The target is hemerythrin from Burkholderiales: MVPPSLRIIQEEHVALAGVLKALRQMEHQGPGDAPQPFFDAMRAMLFYIDEFPERQHHPKESQWLFPRVAARSEEAARAIEQLDRDHESGEAAVRELQHLLLAWELLGEPRRAAFAGALMRYNDFYLAHMRVEDAVVLPAALAELGADDWHAIDQAFATNDLLLTPGVPRDPAFERLYAAIRHALPAPAP

The starting design is a 66-residue minibinder: MSEEFLKMSPEELIKIFKNDREFAKDFLKFILENDIKPDYPLFQIALQYYTGSSREVKILEEILKQ

The predicted pose of the binder on its target:
Amino acid sequence: MVPPSLRIIQEEHVALAGVLKALRQMEHQGPGDAPQPFFDAMRAMLFYIDEFPERQHHPKESQWLFPRVAARSEEAARAIEQLDRDHESGEAAVRELQHLLLAWELLGEPRRAAFAGALMRYNDFYLAHMRVEDAVVLPAALAELGADDWHAIDQAFATNDLLLTPGVPRDPAFERLYAAIRHALPAPAP
Amino acid sequence: MSEEFLKMSPEELIKIFKNDREFAKDFLKFILENDIKPDYPLFQIALQYYTGSSREVKILEEILKQ
């Protein structure tokens, strides 16, 4: 049986990857004839990232999951050192994206390239980050953690209020947003 | 109004942001045009009054209905 928190973590990785893909696709296409709805949508996606992955998901991984896995697996411990540093920088990276998006909106096309560059760097950074979690840390957690470990981790993640996590009660204002994002997300990777 | 932002206290700015979304927009534009490193809490408060989190959710819903 897969621990509930493991399923939540994996679903949240898929959701973040999907939101990043949507942001890249929208940036590539540009605002066209409807600039205000375009920037409002991109801003909402960055708000999602700032409010949920960066403020809830990553701190709980670093506080509850990573220390337990690092104590039991030297290979995972080496990866976790970098993953924790990644989490420490993630809030600043999202805040930079918010600033650059607003600069593009308010100051015009001369500021677009800076946002596009920052978005691609953030995208590549976190896709690589999540691949290490999925390939190294989560398998080590399944192999090495005991029932008491999973109980503590599951309780920590049970309070996760991520917009895109299925089955978790959410603020009603976000339920329709969740459904729409899930419908628009790309199919799971092969 | 642009350079006047630098002479106002955060408390004065927030009081105005609360009741004037265009003032919040002008503040944000000033900061961005001049590459000023903002006090992050003040920048975020201005952004929230300009855009609002619940407003952003509603706007995303409307876009996704298309």
């Amino acid at each position: 049986m897969v621990p509930p928190s493991l399923r939540i973590i994996q679903e949240e990785h898929v959701a973040l990857a999907g939101v990043l893909k949507a942001l890249r696709q929208m940036e590539h296409q540009g605002p066209g004839d409807a600039p205000q709805p375009f920037f409002d949508a991109m801003r909402a996606m960055l708000f999602y990232i700032d409010e949920f992955p960066e403020r809830q998901h990553h701190p709980k991984e670093s506080q509850w999951l990573f220390p337990r896995v690092a104590a039991r697996s030297e290979e995972a411990a080496r990866a976790i050192e970098q993953l924790d540093r990644d989490h420490e920088s993630g809030e600043a990276a999202v805040r930079e994206l918010q600033h650059l998006l607003l600069a593009w909106e308010l100051l015009g096309e001369p500021r677009r390239a800076a946002f596009a560059g920052a978005l691609m760097r953030y995208n590549d950074f976190y896709l690589a980050h999540m691949r290490v979690e999925d390939a190294v840390v989560l398998p080590a957690a399944l192999a090495e953690l005991g029932a008491d470990d999973w109980h503590a981790i599951d309780q920590a993640f049970a309070t996760n209020d991520l917009l895109l996590t299925p089955g978790v009660p959410r603020d009603p204002a976000f339920e329709r947003l969740y459904a729409a994002i899930r419908h628009a997300l790309p199919a799971p990777a092969p | 109004m642009s350079e006047e932002f630098l002479k106002m206290s955060p408390e004065e700015l927030i009081k105005i942001f609360k009741n004037d979304r265009e003032f919040a927009k002008d503040f944000l534009k000033f900061i961005l045009e001049n590459d000023i490193k903002p006090d992050y809490p003040l920048f975020q408060i201005a952004l929230q009054y300009y855009t609002g989190s619940s407003r952003e959710v509603k706007i995303l819903e409307e876009i996704l209905k298309q």

The site is mostly helical. One stretch of the target offers a hydrophobic patch of Leu102, Ala103, Leu106 and Leu107, bordered by Arg95, Gln98, His99 and Glu105. Another mixes charged residues, including Asp40, Arg43, Asp50, Glu51 and Arg55, with Phe47, Phe174 and Leu177. Every structure and effect described here comes from comparing computer predictions, with nothing measured.

Swaps are always in the binder. Each variant is built on and compared with the current lead, which at first is the starting design.

Q: Binder Leu32 rests on target Leu102 and Ala103, with a backbone hydrogen bond to Arg111, while binder Tyr40 meets target Arg95 and His99. How would you characterise the impact of L32H plus Y40I on the bound state?

A: It is predicted to be destabilised, and the starting design stays. The variant cannot be placed reliably, so its contacts are unknown. A polar histidine may suit the hydrophobic patch poorly, but either swap could be responsible.

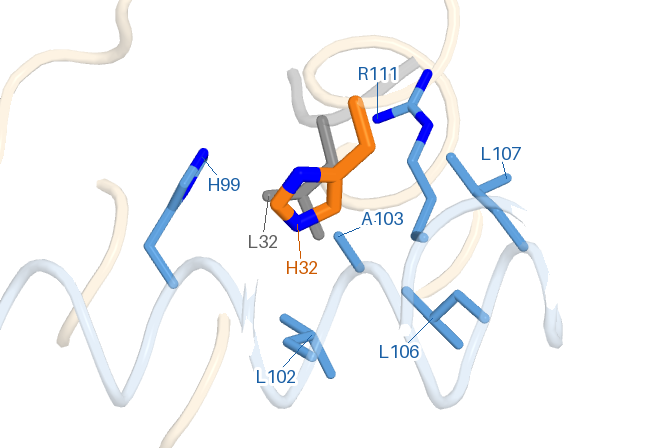
L32H, with the old side chain in gray, the new one in orange, and target residues including Leu102, Ala103 and Arg111 in blue. In every panel, a dashed line is a polar contact in that particular model; a bond that most other predictions lack is treated as absent in the text.

Q: Binder loop residues Asp35 and Arg55 respectively graze target Arg111 and form a salt bridge with target Asp40. Is D35W plus R55H something I'd regret ordering, binding-wise?

A: Probably; predicted binding gets worse, and both swaps are dropped. No dependable arrangement emerges. Histidine, shorter and mostly neutral, may be a poor substitute in a salt bridge, though the tryptophan could also contribute.

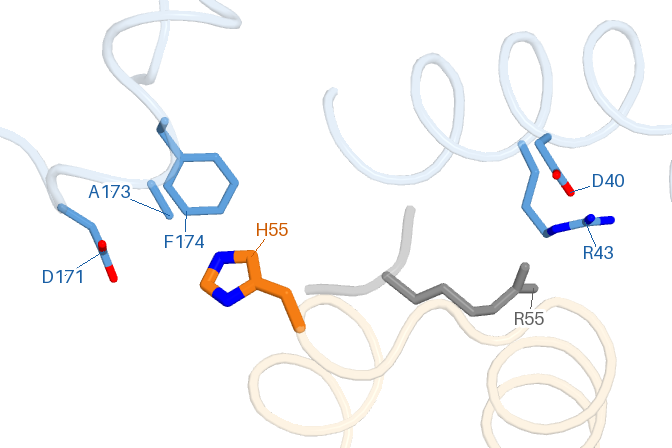
R55H laid onto the earlier pose, near target Asp40, Arg43 and Asp171.

Q: Leu47, in binder helix 4, leans on target Leu102. Does the L47Y variant enhance binding to the target?

A: Yes, it enhances predicted binding and becomes the current lead. Tyr47 keeps target Leu102 and adds Gln98 and His99. The pose shifts, also bringing binder Leu64 against target Arg176. A long ring with a polar tip plausibly suits this border between greasy and polar surface.

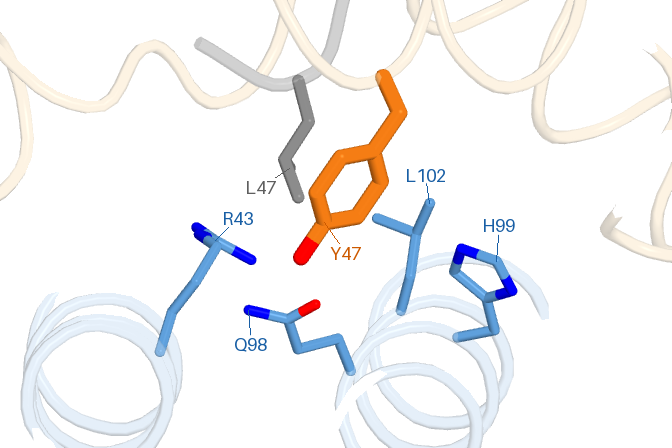
L47Y beside target Gln98, His99 and Leu102.

Q: Binder Lys25, in helix 3, lies against target Leu106, while binder Pro38, in a loop, has no lasting contact. Could K25Y plus P38L cost the binder some of its grip?

A: Yes, the modelled grip loosens greatly, and the lead is unchanged. With the variant's placement uncertain, contacts cannot explain the loss or assign it to either swap.

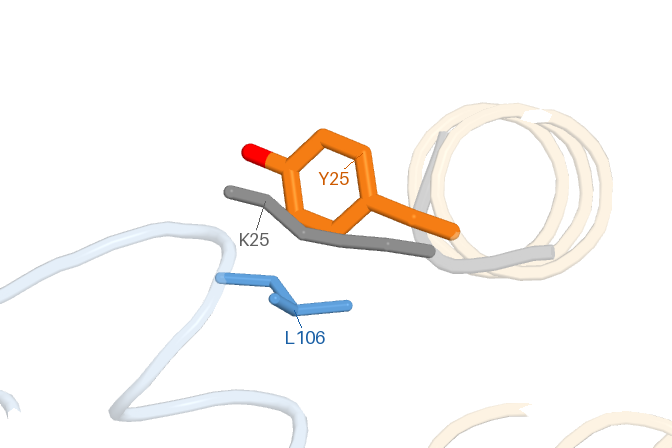
K25Y beside target Leu106.

Q: Binder Lys29 touches target Leu107, and binder Phe43 sits against target His99. What consequence would you predict from K29G plus F43I for target engagement?

A: Probably much weaker engagement, so neither is kept. There is no trustworthy pose to inspect. Glycine may loosen helix 3, and isoleucine lacks the flat ring that met the histidine, but the two effects are not separated.

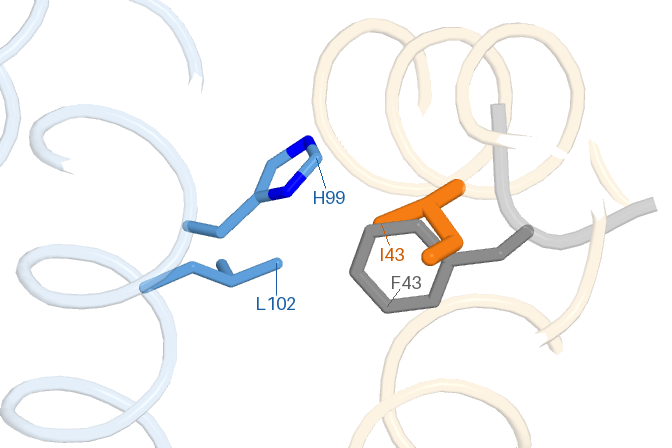
F43I laid onto the earlier pose, beside target His99 and Leu102.

Q: Gln44, in binder helix 4, hydrogen-bonds to target His99. How would you characterise the impact of Q44L on the bound state?

A: The computed bound state is destabilised, and Gln44 stays. The new contacts are uncertain, but a leucine side chain cannot hydrogen-bond, which suggests that this position needs a polar group facing the target's polar rim.

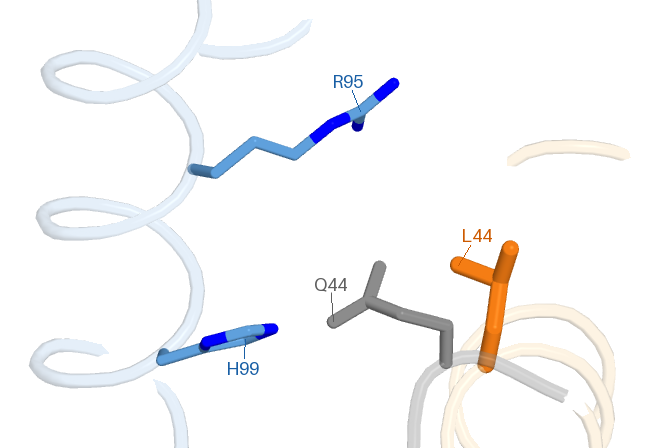
Q44L near target Arg95 and His99.

Q: Binder Lys29 meets target Leu107, and binder Tyr47 spans target Gln98, His99 and Leu102. Would I regret ordering K29Y plus Y47H?

A: Probably; binding is expected to get far worse, and the pair is discarded. The complex has no reliable geometry. The smaller, more polar histidine may give up what tyrosine gained at position 47, although K29Y may share the blame.

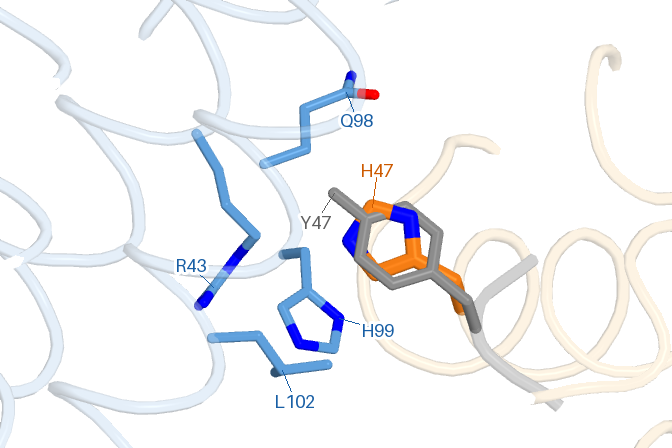
Y47H beside target Gln98, His99 and Leu102.

Q: Glu33, in binder helix 3, rests on target Leu107. Does the E33G variant enhance binding?

A: No, predicted binding is about the same, and the lead keeps Glu33. Gly33 only brushes target Leu107 and Arg111. Binder Tyr40 gains contact with target His99, while binder Leu64 leaves target Arg176. A glutamate lying against a leucine probably contributes little.

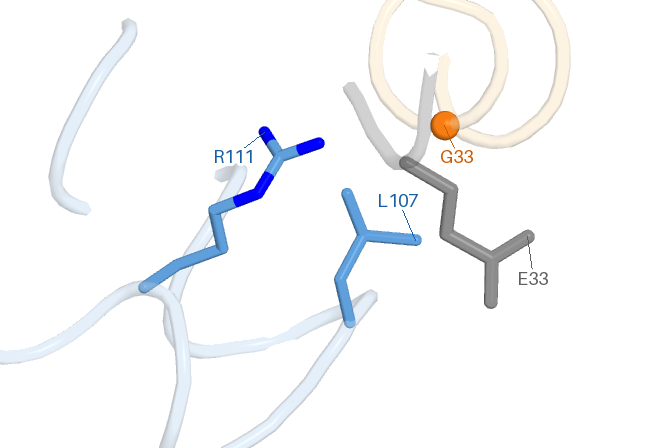
E33G near target Leu107 and Arg111.

Q: In the current lead, binder Tyr40 has no steady partner, and binder Glu56, in helix 5, forms a salt bridge with target Arg43. Could Y40E plus E56R cost some grip?

A: No, the modelled grip tightens greatly, making this the current lead. In a shifted pose, Glu40 lies against target Arg95 and hydrogen-bonds to His99. Arg56 bridges to target Asp50 and Glu51, despite the nearby positive charges of target Arg55 and Arg95.

Binder Arg55 also pairs with target Glu51, binder Gln44 bonds to target Gln98, and binder Leu32 reaches target His99. Binder Leu60 and Leu64 lose target Leu177 and Arg176. Better charge matching is the likely gain, though neither swap can claim it alone.

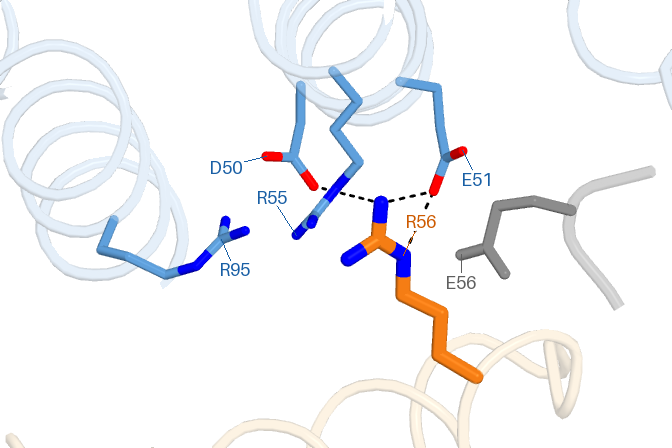
E56R, with the old binder laid onto the new pose, among target Asp50, Glu51, Arg55 and Arg95.

Q: Gln48, in binder helix 4, makes no consistent contact. What would you predict for target engagement after Q48F?

A: Probably no real change, so Gln48 stays. Phe48 meets target Phe47, but the pose shifts and binder Arg55 loses target Glu51 and Phe174. The gain and losses may cancel.

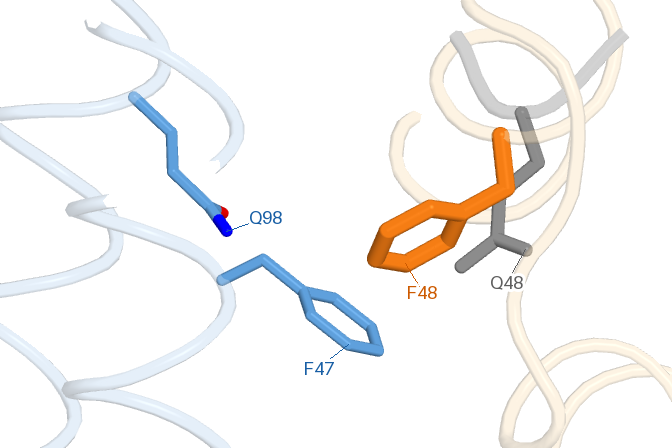
Q48F near target Phe47 and Gln98.

Q: Binder Pro38 now touches target His99, while binder Ile59, in helix 5, has no regular partner. How would you characterise the impact of P38V plus I59E on the bound state?

A: It is predicted to be stabilised, and both swaps join the lead. Val38 makes no lasting contact, but Glu59 forms a salt bridge with target Arg55. Binder Tyr50 gains packing against target Glu105, while binder Asp35 loses its bridge to target Arg111. The new acid may ease the crowding of positive charge around binder Arg56, though its effect is not isolated.

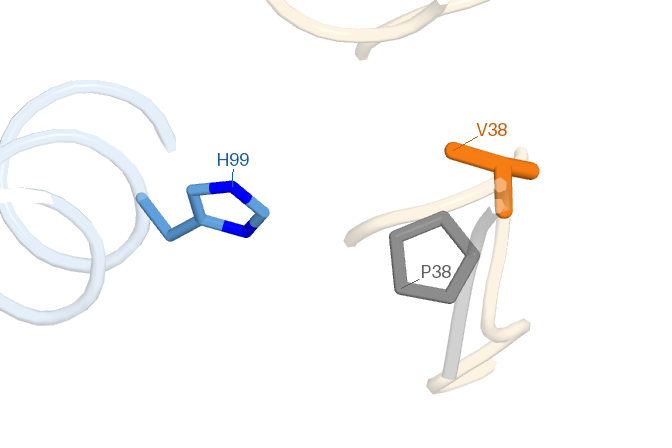
P38V beside target His99.

Q: Binder Glu40 pairs with target Arg95 and hydrogen-bonds to His99; binder Arg55 pairs with target Glu51 and lies on Phe174. Is E40F plus R55L an order I'd regret?

A: Probably; computed binding gets far worse, and the lead holds. Phe40 merely rests on target Arg95, and Leu55 just skims target Asp171. Binder Lys29 also loses target Leu106, and binder Gln44 its bond to target Gln98. Hydrophobic side chains presumably cannot repay the lost charge pairing.

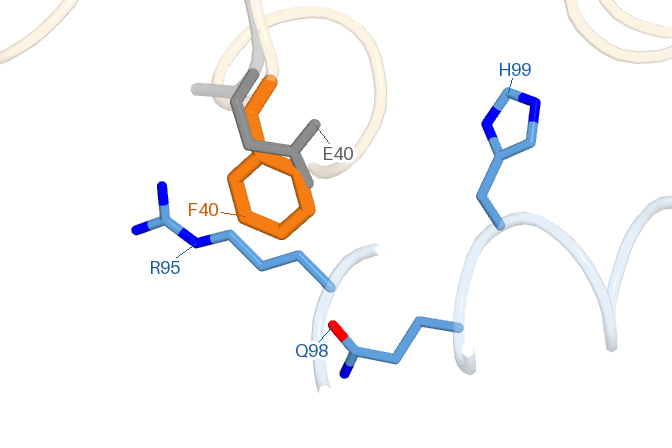
E40F near target Arg95, Gln98 and His99.

Q: Binder Leu28, in helix 3, presses on target Leu102, while binder Ser53, in a loop, has no stable contact. Does the variant with L28S and S53Y enhance binding?

A: No, modelled binding is essentially unaltered, and the variant is set aside. Ser28 hardly reaches target Leu102 and Leu106, whereas Tyr53 settles against target Arg43, Ala44 and Phe47. Binder Arg55 also meets that phenylalanine. Packing gained in the loop may offset packing lost in the helix.

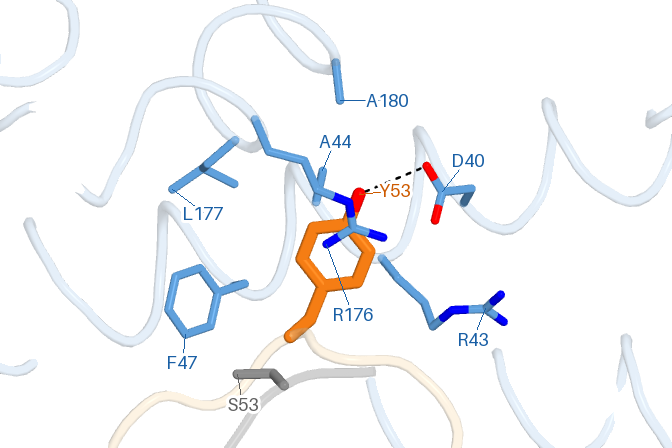
S53Y, with the old binder laid onto the new pose, near target Arg43, Ala44 and Phe47.

Q: Binder Phe43 contacts target His99 and Leu102, binder Thr51 touches target Arg43, and binder Asp26 and Ser53 lack steady partners. Could D26N, F43W, T51G and S53Y together cost some grip?

A: No, the predicted grip tightens, and all four enter the current lead. Trp43 keeps the old contacts and adds target Gln98. Tyr53 nestles among target Phe47, Phe174 and Leu177 and hydrogen-bonds to Glu51. Gly51 only grazes target Arg43 and Phe47, and Asn26 still has no partner.

Binder Tyr50 and the Gly52 backbone gain hydrogen bonds to target Arg43 and Arg176 respectively, while binder Lys29 and Leu32 shed some contacts. The larger rings probably cover more surface, and glycine may let the loop adjust, but the credit cannot be divided.

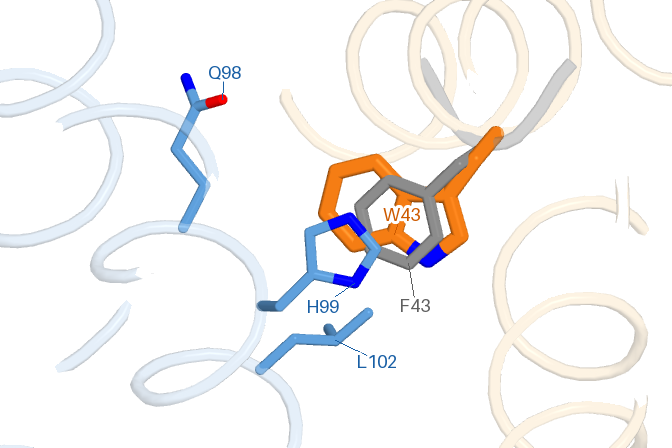
F43W beside target Gln98, His99 and Leu102.

Q: Binder Glu40 hydrogen-bonds to target His99, and binder Gly51 lightly touches target Arg43 and Phe47. What consequence would you predict from E40V plus G51R?

A: Probably much weaker engagement, and neither is carried forward. No convincing pose appears. Valine cannot make the side-chain hydrogen bond, and arginine may be crowded or repelled beside target Arg43; either could explain the drop.

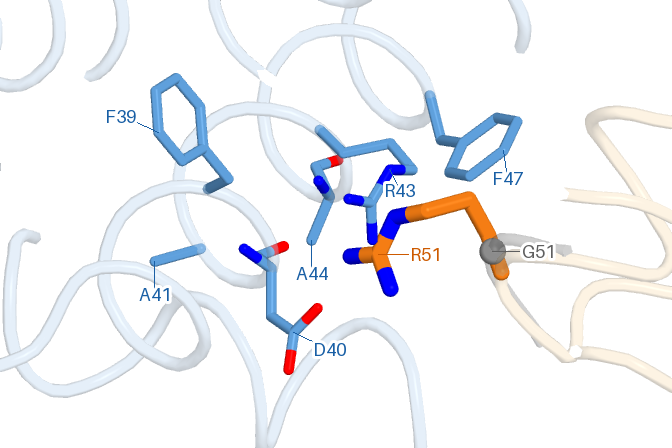
G51R laid onto the earlier pose, near target Asp40, Arg43 and Phe47.

Q: Binder Leu28 still sits on target Leu102. How would you characterise the impact of L28N on the bound state?

A: The modelled bound state is destabilised, so Leu28 stays. Asn28 still reaches target Leu102, binder Lys29 gains target Leu107, and binder Tyr53 loses its packing against target Glu51. A polar amide is probably a poor partner for leucine. Serine here came with S53Y, which may have masked a similar cost.

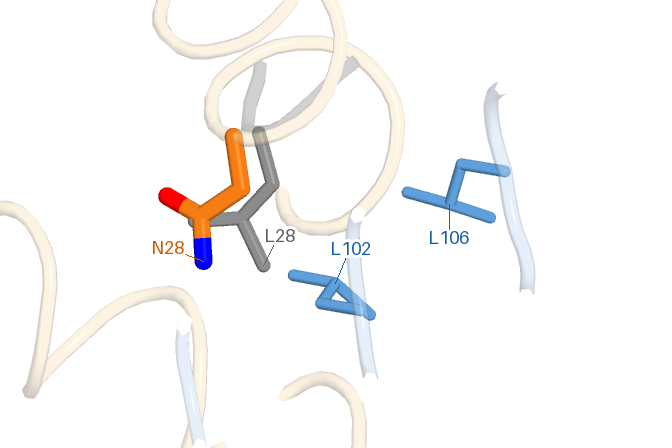
L28N beside target Leu102 and Leu106.

Q: Tyr50, in binder helix 4, hydrogen-bonds to target Arg43 and Glu105 and leans on Leu102. Is Y50G something I'd regret ordering?

A: Probably; predicted binding gets far worse, and Tyr50 is retained. Gly50 has no lasting hold on the target. Binder Lys25, Tyr47 and Gly52 lose contacts too, although binder Lys29, Glu40 and Tyr53 gain some. The tyrosine seems to be an anchor linking the two stretches of the site, and glycine may also weaken the helix.

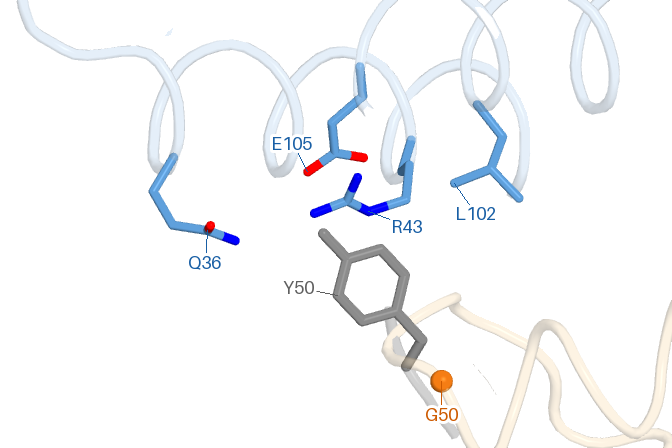
Y50G among target Arg43, Leu102 and Glu105.

Q: Leu32, in binder helix 3, fits against target Leu102, Ala103 and Leu106. Does the L32M variant enhance binding?

A: No, binding is expected to stay about the same, and the lead keeps Leu32. Met32 holds those contacts and adds target Leu107, while binder Tyr53 loses packing against target Glu51. The patch appears to accept either hydrophobic side chain.

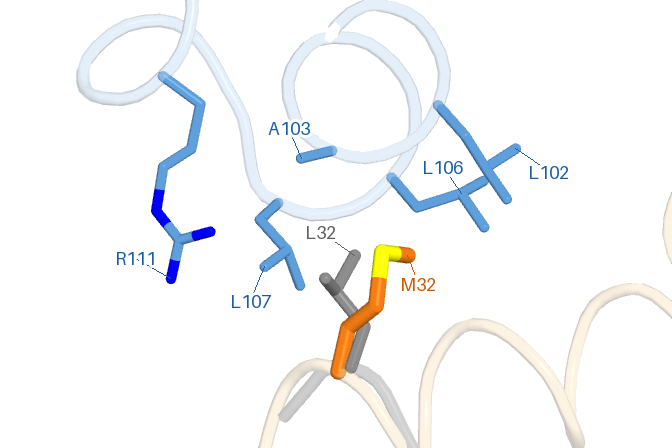
L32M against target Leu102, Ala103, Leu106 and Leu107.

The best design overall carries D26N, P38V, Y40E, F43W, L47Y, T51G, S53Y, E56R and I59E. Its interface is modelled with confidence, and it is predicted to bind far better than the start.

Its sequence is: MSEEFLKMSPEELIKIFKNDREFAKNFLKFILENDIKVDEPLWQIAYQYYGGYSRRVKELEEILKQ

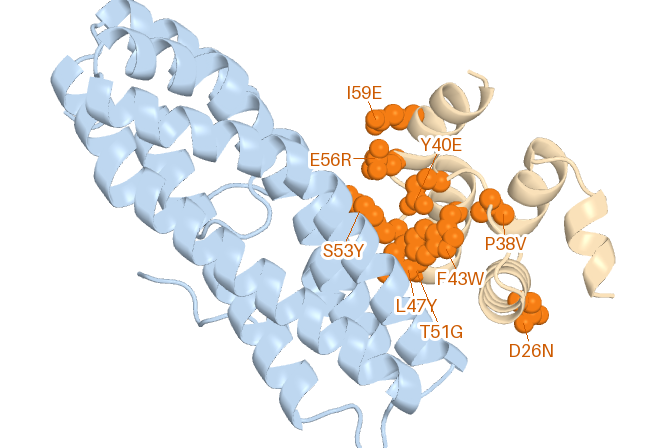
The whole final complex, with the target in pale blue, the binder in pale orange and the side chains that differ from the start as orange spheres.

Against this target, the predictions favor large aromatic side chains with polar groups at the centre of the interface. Binder Tyr47 and Tyr50 have the clearest support, each from a single swap; both end up touching target Arg43 and Leu102. Binder Trp43 beside target His99, and binder Tyr53 among target Phe47, Phe174 and Leu177, fit the same theme, though they helped only as part of a group.

Over the target's leucine patch, the predictions favor hydrophobic residues: leucine at binder position 28, and leucine or methionine at 32. Around it they favor matched polar partners, with binder Glu40 and Gln44 facing target Arg95, Gln98 and His99, binder Arg55 and Arg56 facing target Glu51, Asp171 and Asp50, and binder Glu59 facing target Arg55. Binder positions 33 and 48 look more forgiving.

The changes to avoid, by these predictions, are stripping the ring from binder position 50, putting leucine at 44 and putting asparagine at 28. Paired swaps also caution, less firmly, against hydrophobic residues at 40, losing the charge at 55 and placing arginine at 51.